Side-chain replacements in a minibinder against a DUF664 protein

The target is a DUF664 domain-containing protein from Planctomycetota.

Target sequence: MTVDAAELFRKAIIEQLEEQRDAVRQLAEPLTEKQLWSKPVDPGNSIGHLILHLTGNLNHFVGAQLGGSGYVRDREREFTEADPPAKAVLLADLDKAVAVFRRVVEKLDAAKLSAPHPEARFGSVMKALMHLVGHFALHRGQMSYIVRLANSG

Starting binder sequence: SDIEVKAVKLLIRIFILMQTGNDPENQEEFEELAEELKEMISENPGLAPLVQKFSAIFKDMSPDDD

In silico complex, binder last:
Amino acid sequence: MTVDAAELFRKAIIEQLEEQRDAVRQLAEPLTEKQLWSKPVDPGNSIGHLILHLTGNLNHFVGAQLGGSGYVRDREREFTEADPPAKAVLLADLDKAVAVFRRVVEKLDAAKLSAPHPEARFGSVMKALMHLVGHFALHRGQMSYIVRLANSG
Amino acid sequence: SDIEVKAVKLLIRIFILMQTGNDPENQEEFEELAEELKEMISENPGLAPLVQKFSAIFKDMSPDDD
Repeated sequence: MTVDAAELFRKAIIEQLEEQRDAVRQLAEPLTEKQLWSKPVDPGNSIGHLILHLTGNLNHFVGAQLGGSGYVRDREREFTEADPPAKAVLLADLDKAVAVFRRVVEKLDAAKLSAPHPEARFGSVMKALMHLVGHFALHRGQMSYIVRLANSG
Repeated sequence: SDIEVKAVKLLIRIFILMQTGNDPENQEEFEELAEELKEMISENPGLAPLVQKFSAIFKDMSPDDD
């Protein structure tokens, strides 16, 4: 991968994630705390738990594993948290995880993008970033559907 | 350039959708994005080599294995 291609990829993947985060903020803004943490189907997730999951996912695979942040993930708690934060704190923590993604990814040169990600199932760092943004987008889509269910009610 | 970033963003999203399986909603979005990229290249022919380069880079990505 050339230097110019690495720069284009970094800008594109960061902007893609930030747009997805903005979409999550838009859909969560009008929700009550009850709507945010309601699990409308079983088995299933609430929007709030999905946001905790996206935050933990990015902090772990990017912040800790690529950036050395020292973040220690509790993945199960992302889906089972029983004492959830207020919406403003939840969304601020998501924003912080996305800012960590930008800060770490901005510094990845072509060699680092081509190198293996510490999580072997992702392959290269570039593949990992594509997977993580796709994973984020998938859960944003699930949140949109949960909102539609709540409004149908 | 801004147009080059936009082209790579579209290509990234297209490849992400290829990884998410055969959901009808994803298929519709895939077709829309593919058409948008085609139009962008038509209006900016210099983008074709860039899109080919990134497509080759992304093709070593398996959509269904892991």

All structures and binding effects here are predictions, and experiments might show otherwise.

The first step puts tyrosine in place of the binder's Glu4, phenylalanine in place of Leu50 and valine in place of Phe54. All three original residues rest against target Leu8, and Phe54 also meets target Ala5. Predicted affinity falls far below that of the starting design, which remains the incumbent, the best design so far. No reliable binding pose emerges, perhaps because so much packing around one target leucine changes at once.

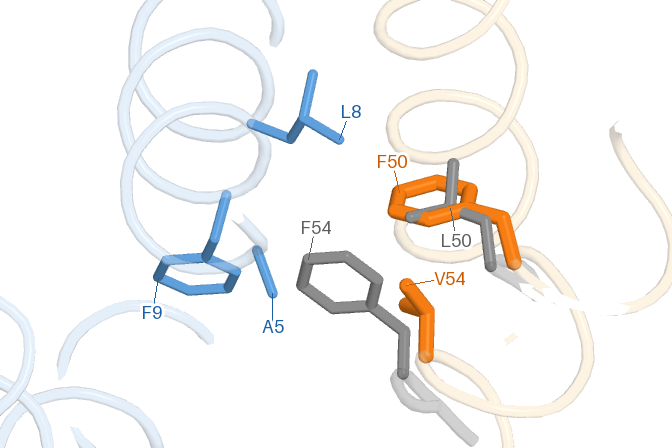
Valine in place of Phe54 and phenylalanine in place of Leu50 near target Ala5, Leu8 and Phe9, with old side chains gray, new ones orange and target residues blue. Throughout, dashed lines are the polar contacts of just the one model drawn; only those that persist from model to model count as bonds in the text.

Step two puts threonine in place of Ser1, glycine in place of Lys9 and phenylalanine in place of Leu50. Ser1 grazes target Leu8, while Lys9 lies against target Ala12 and forms salt bridges with target Glu15 and Glu19. Computed binding goes down sharply. The phenylalanine keeps the contact with target Leu8, but glycine has no side chain to pair with the glutamates, a likely source of the loss.

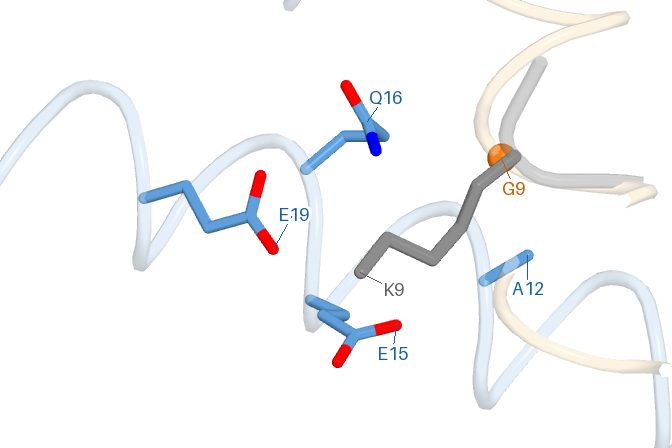
Glycine in place of Lys9, near target Glu15 and Glu19.

Next come valine in place of Ile12 and methionine in place of Phe58. Both originals touch target Phe9 and Met130, and Ile12 also reaches target Ala12 and Ile13. The variant ranks far worse. The binder shifts, leaving valine against target Gln16 and methionine against target Met130, which suggests that the smaller pair cannot fill this hydrophobic patch.

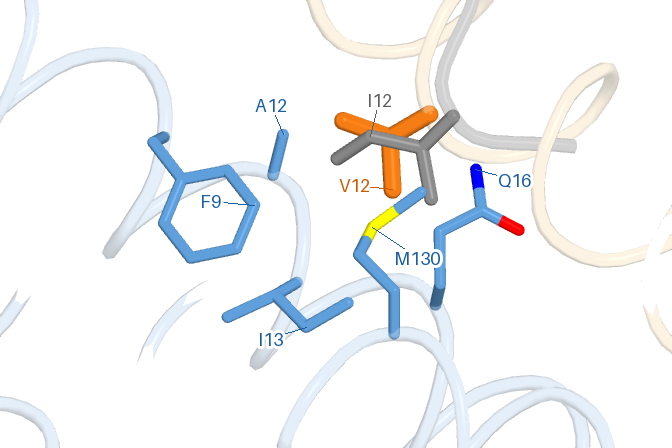
Valine in place of Ile12, near target Phe9, Gln16 and Met130.

Step four tries methionine in place of Ile12 on that same patch, with glutamine in place of Glu4 beside target Leu8 and arginine in place of Glu29, which has no lasting target contact. Predicted affinity is about unchanged, and the incumbent stays. Methionine and glutamine keep their predecessors' partners. A flexible hydrophobic chain can apparently stand in for the isoleucine.

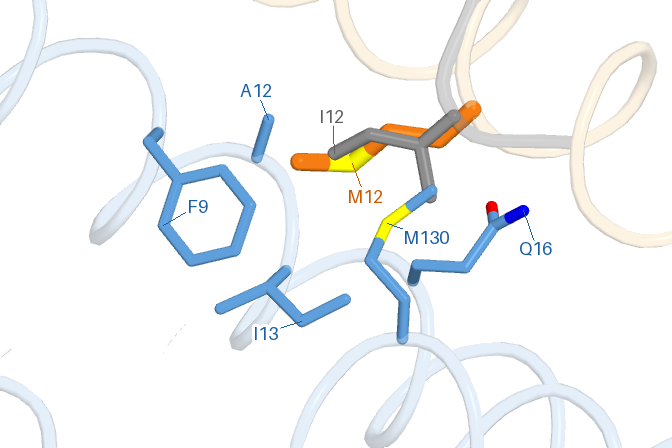
Methionine in place of Ile12, near target Phe9, Ile13 and Met130.

Step five sets serine in place of Glu4 and glutamine in place of Val8, whose partners are target Leu8 and Ala12 respectively. The result is far inferior by the score and has no dependable pose. Serine may be too short to cover the leucine, and a polar amide may sit poorly against alanine's methyl group.

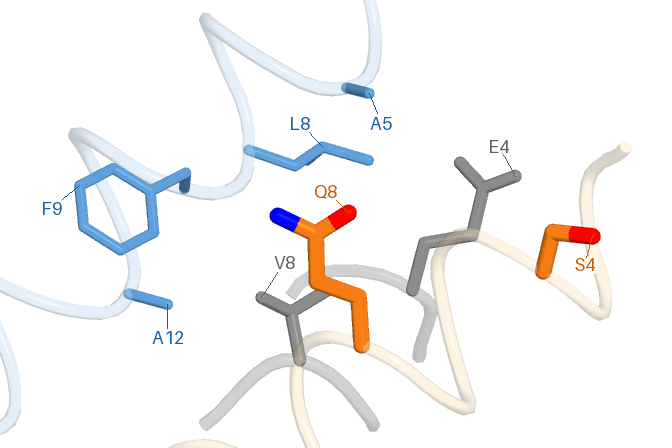
Glutamine in place of Val8 and serine in place of Glu4, near target Leu8 and Ala12.

Step six combines glycine in place of the salt-bridging Lys9 with leucine in place of Phe54 and glutamine in place of Phe58. Between them, the two rings cover target Ala5, Leu8, Phe9 and Met130. Predicted affinity falls steeply. Leucine meets target Met126 instead, while glycine and glutamine only skim the surface, so charge pairing and nonpolar burial probably both suffer.

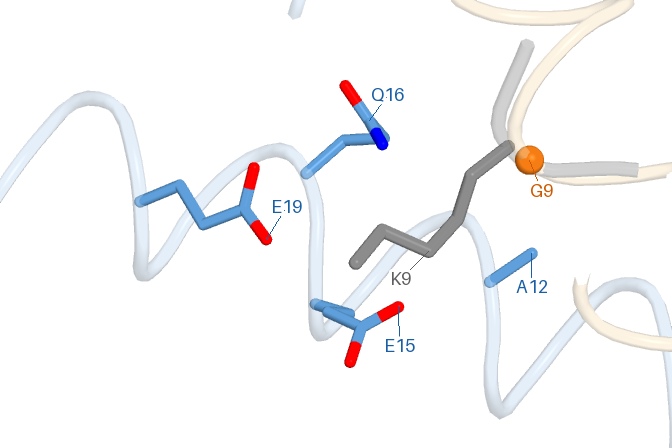
Glycine in place of Lys9, beside target Ala12, Glu15, Gln16 and Glu19.

Leucine in place of Phe54 returns in step seven, with serine in place of Asp66, which brushes target Arg121. The variant ranks about level and is not kept. Leucine only grazes target Ala5, and serine has no stable partner. The ring at binder position 54 thus seems dispensable, pointing to the other two replacements as the main trouble in step six.

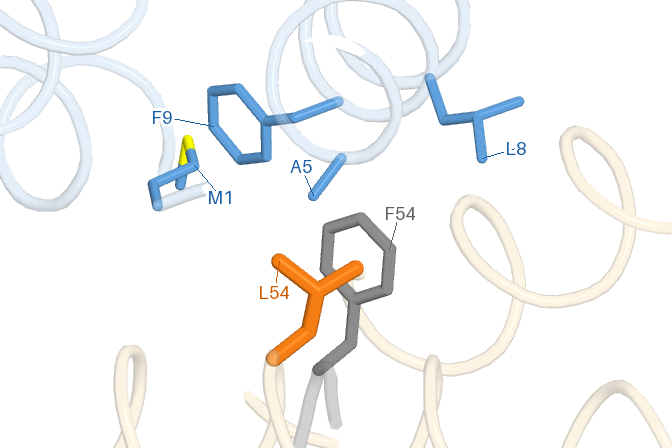
Leucine in place of Phe54, near target Ala5, Leu8 and Phe9.

Step eight puts tyrosine in place of both Val8 and Phe54, and aspartate in place of Ile16. Val8 faces target Ala12, Phe54 target Ala5 and Leu8, and Ile16 target Val133 and Gly134. Computed binding goes down a long way, and the binder cannot be placed with confidence. Burying a charge against nonpolar residues is a plausible cost, as is crowding from the tyrosines.

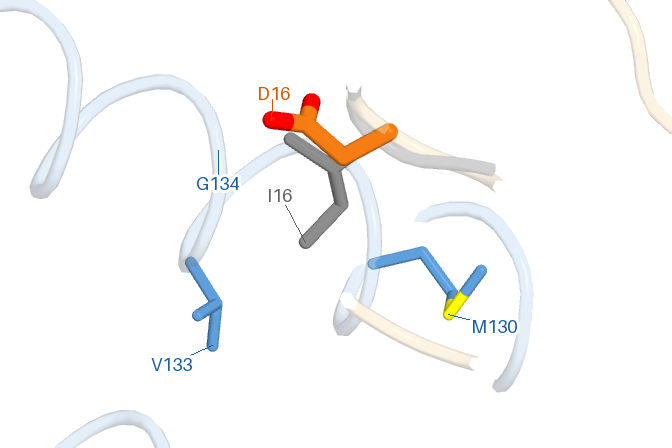
Aspartate in place of Ile16, overlaid on the incumbent's pose near target Met130, Val133 and Gly134.

Step nine introduces alanine in place of Ser1 and leucine in place of Ser62, loop residues that lightly touch target Leu8 and Lys127 respectively. Predicted affinity holds roughly steady, leaving the incumbent in place. Alanine still grazes its neighbor and leucine finds no regular partner, consistent with both positions being peripheral.

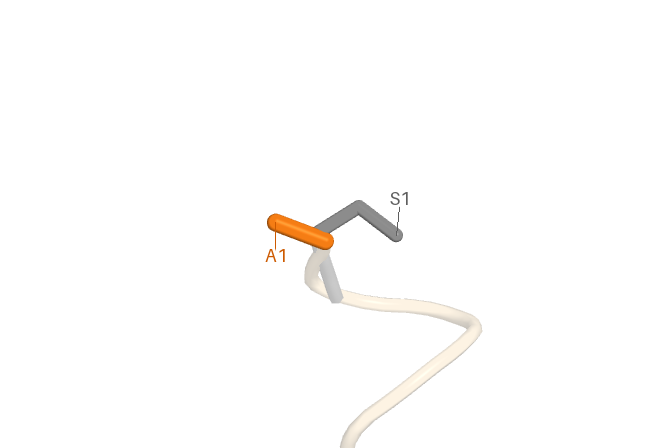
Alanine in place of Ser1, with no target residue close enough to draw.

Step ten has methionine in place of Phe15, which leans on target Met130, and arginine in place of Leu50, which leans on target Leu8. This design ranks worse. Arginine keeps that contact and adds a salt bridge to target Asp4, but methionine loses touch with the target, and binder Ile12 leaves target Phe9. New polar contacts apparently do not repay the lost packing.

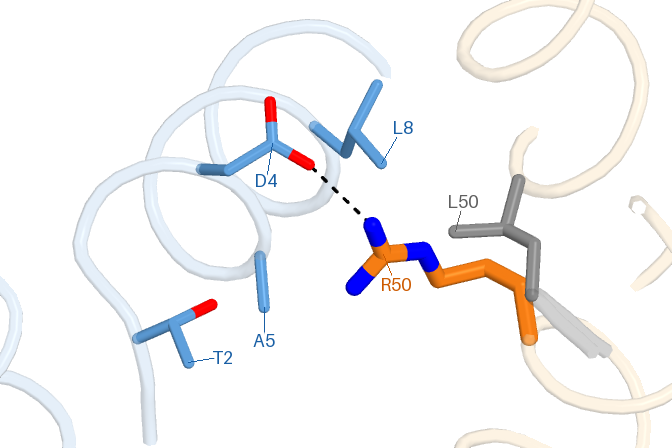
Arginine in place of Leu50, near target Asp4 and Leu8.

Step eleven puts proline in place of Glu4, valine in place of Ile57 and leucine in place of Phe58. Ile57 covers target Met1 and Met126, next to Phe58 on target Phe9 and Met130. Predicted affinity falls. Proline still meets target Leu8, but valine loses target Met1 and leucine loses target Phe9, so the smaller side chains probably cover too little surface.

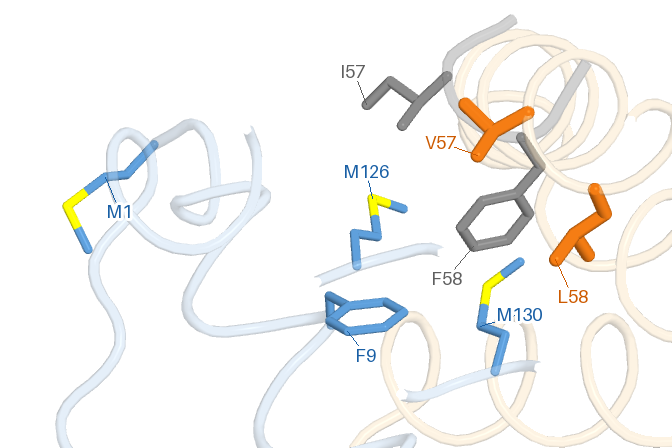
Valine in place of Ile57 and leucine in place of Phe58, near target Met1, Phe9, Met126 and Met130.

Step twelve brings glutamate in place of Ile12, leucine in place of Arg13 and aspartate in place of Leu50. Ile12 and Leu50 make nonpolar contacts, whereas Arg13 sits near the like charge of target Arg140. By the score the variant is far inferior, and no convincing pose appears. Any relief of repulsion is likely outweighed by pressing carboxylates onto hydrophobic surface.

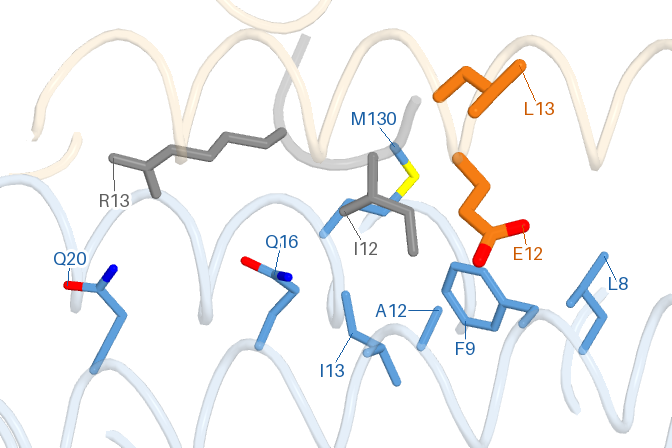
Glutamate in place of Ile12 and leucine in place of Arg13, near target Phe9, Ile13, Gln16 and Met130.

Step thirteen tries tyrosine in place of Arg13, near target Arg140, with valine in place of Glu4 and serine in place of Phe58, which touch target Leu8 and Phe9 respectively. Computed binding goes down heavily. Without a trustworthy pose the cause is uncertain, though trading a large ring for a small polar group is a reasonable suspect.

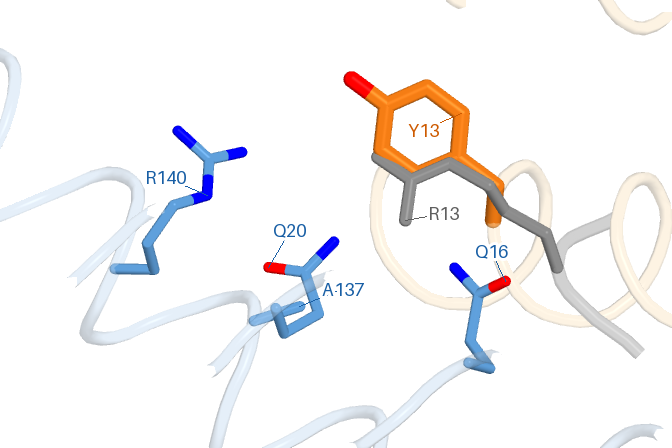
Tyrosine in place of Arg13, near target Gln16 and Arg140.

Step fourteen puts glutamate in place of Gln19 and methionine in place of Ser62, which just brush target His131 and Lys127 respectively. Predicted affinity rises, and both replacements pass into a new incumbent. Neither new side chain holds a steady contact with the target, so the contacts leave the gain unexplained.

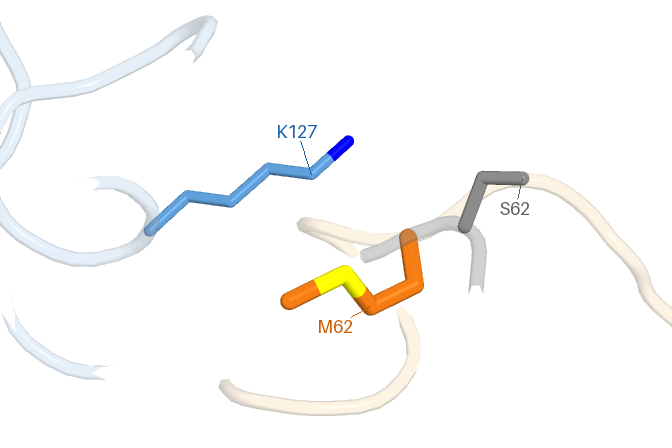
Methionine in place of Ser62, near target Lys127.

On this background, step fifteen sets glutamine in place of Glu4, histidine in place of Phe54 and isoleucine in place of Phe58. The originals span target Ala5, Leu8, Phe9 and Met130. The design ranks far worse and finds no reliable pose. Since the glutamine is tolerated in step four, losing both phenylalanines is the likelier cause.

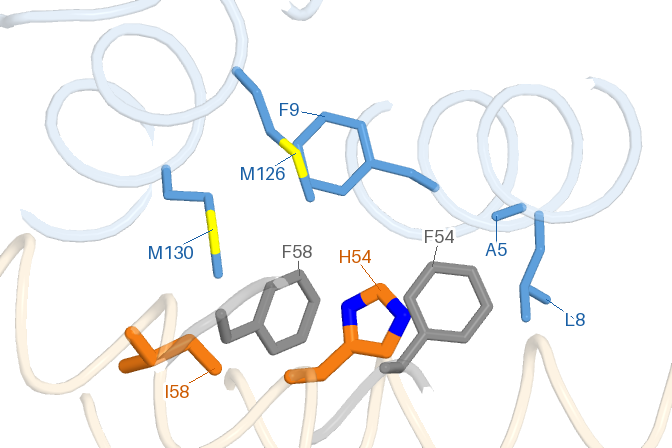
Histidine in place of Phe54 and isoleucine in place of Phe58, near target Leu8, Phe9 and Met130.

Step sixteen puts methionine in place of Ser1, glutamine in place of Arg13 and valine in place of Phe58. Ser1 grazes target Leu8, Arg13 now rests on target Gln16, and Phe58 covers target Phe9 and Met130. Predicted affinity falls greatly. Methionine has no lasting contact and glutamine keeps its partner. Valine meets target Met126 and Met130 but misses Phe9, and binder Phe54 leaves target Ala5 and Leu8, suggesting that the lost ring helps seat the binder's third helix.

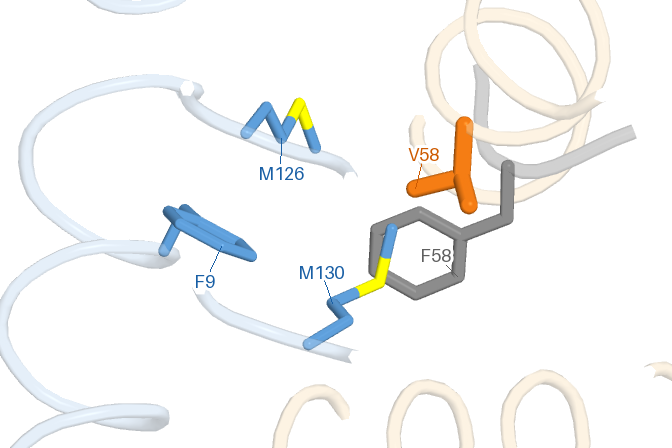
Valine in place of Phe58, near target Phe9, Met126 and Met130.

Step seventeen pairs histidine in place of Lys53, which hydrogen-bonds to target Thr2, with methionine in place of Ile57, which contacts target Met1 and Met126. The pair is inferior by the score. Methionine retains both partners, while histidine merely brushes target Ala5. The missing hydrogen bond may be responsible, although methionine's greater flexibility could also cost something.

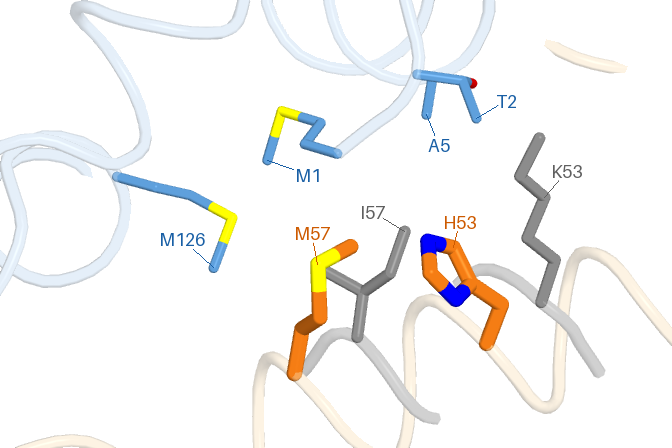
Methionine in place of Ile57 and histidine in place of Lys53, near target Met1, Thr2, Ala5 and Met126.

Step eighteen tests histidine in place of Lys9, the partner of target Glu15 and Glu19, and tryptophan in place of Phe58, the partner of target Phe9 and Met130. Computed binding goes down sharply. Tryptophan keeps both contacts, but histidine offers a hydrogen bond to target Glu19 instead of the salt bridges, and binder Lys53 loses its bond to target Thr2. A mostly neutral histidine probably suits this acidic spot poorly, though tryptophan's bulk may contribute.

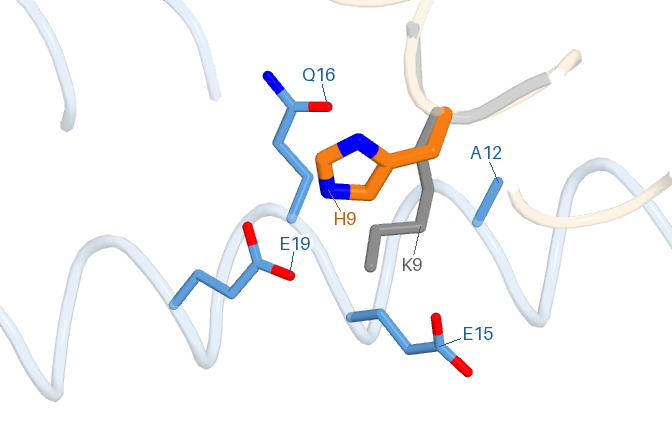
Histidine in place of Lys9, near target Glu15, Gln16 and Glu19.

Step nineteen puts lysine in place of Arg13, glutamine in place of Thr20 and asparagine in place of Asp66. Only Arg13 has a steady partner, target Gln16. The variant ranks better and becomes the incumbent. Lysine keeps that contact, asparagine stays free, and glutamine hydrogen-bonds to the backbone of target Gly134. Glutamine's longer reach plausibly helps, but its effect cannot be separated from the others.

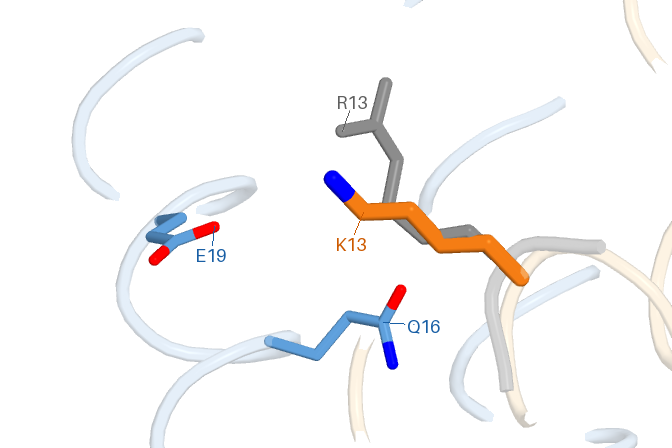
Lysine in place of Arg13, near target Gln16 and Glu19.

This design is the best overall, differing from the start by Lys13, Glu19, Gln20, Met62 and Asn66, and its interface is predicted with confidence.

Final binder sequence: SDIEVKAVKLLIKIFILMEQGNDPENQEEFEELAEELKEMISENPGLAPLVQKFSAIFKDMMPDDN

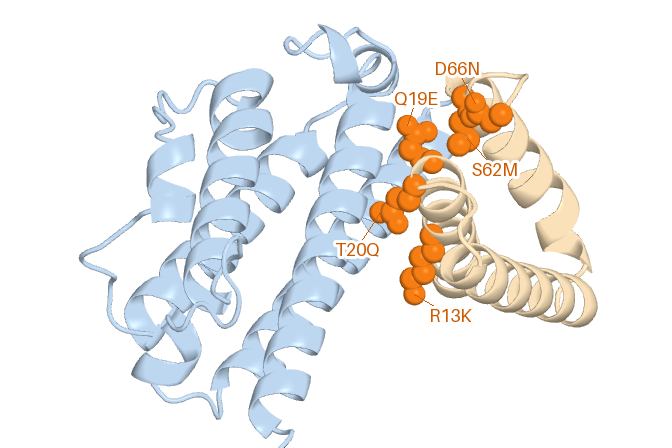
The final complex, with the target pale blue, the binder pale orange and side chains that differ from the start as orange spheres.

Against this target, the predictions favor a hydrophobic face built from the binder's first and third helices. Binder Val5, Val8, Ile12 and Ile16 cover the surface from target Ala12 to Val133, while binder Leu50, Phe54, Ile57, Phe58 and Met61 cover target Leu8, Phe9, Met126 and Met130. Methionine appears acceptable at binder position 12, and leucine at 54. Phenylalanine at 58 and lysine at 9, facing target Glu15 and Glu19, look most worth keeping: every variant that changes either ranks worse, although neither is changed alone.

The predictions disfavor combinations that put polar or acidic groups on the hydrophobic face, shrink several of its side chains or remove the salt bridges. The computed gains come with that face intact and its edges altered, including a glutamine at binder position 20 long enough to reach the target's backbone.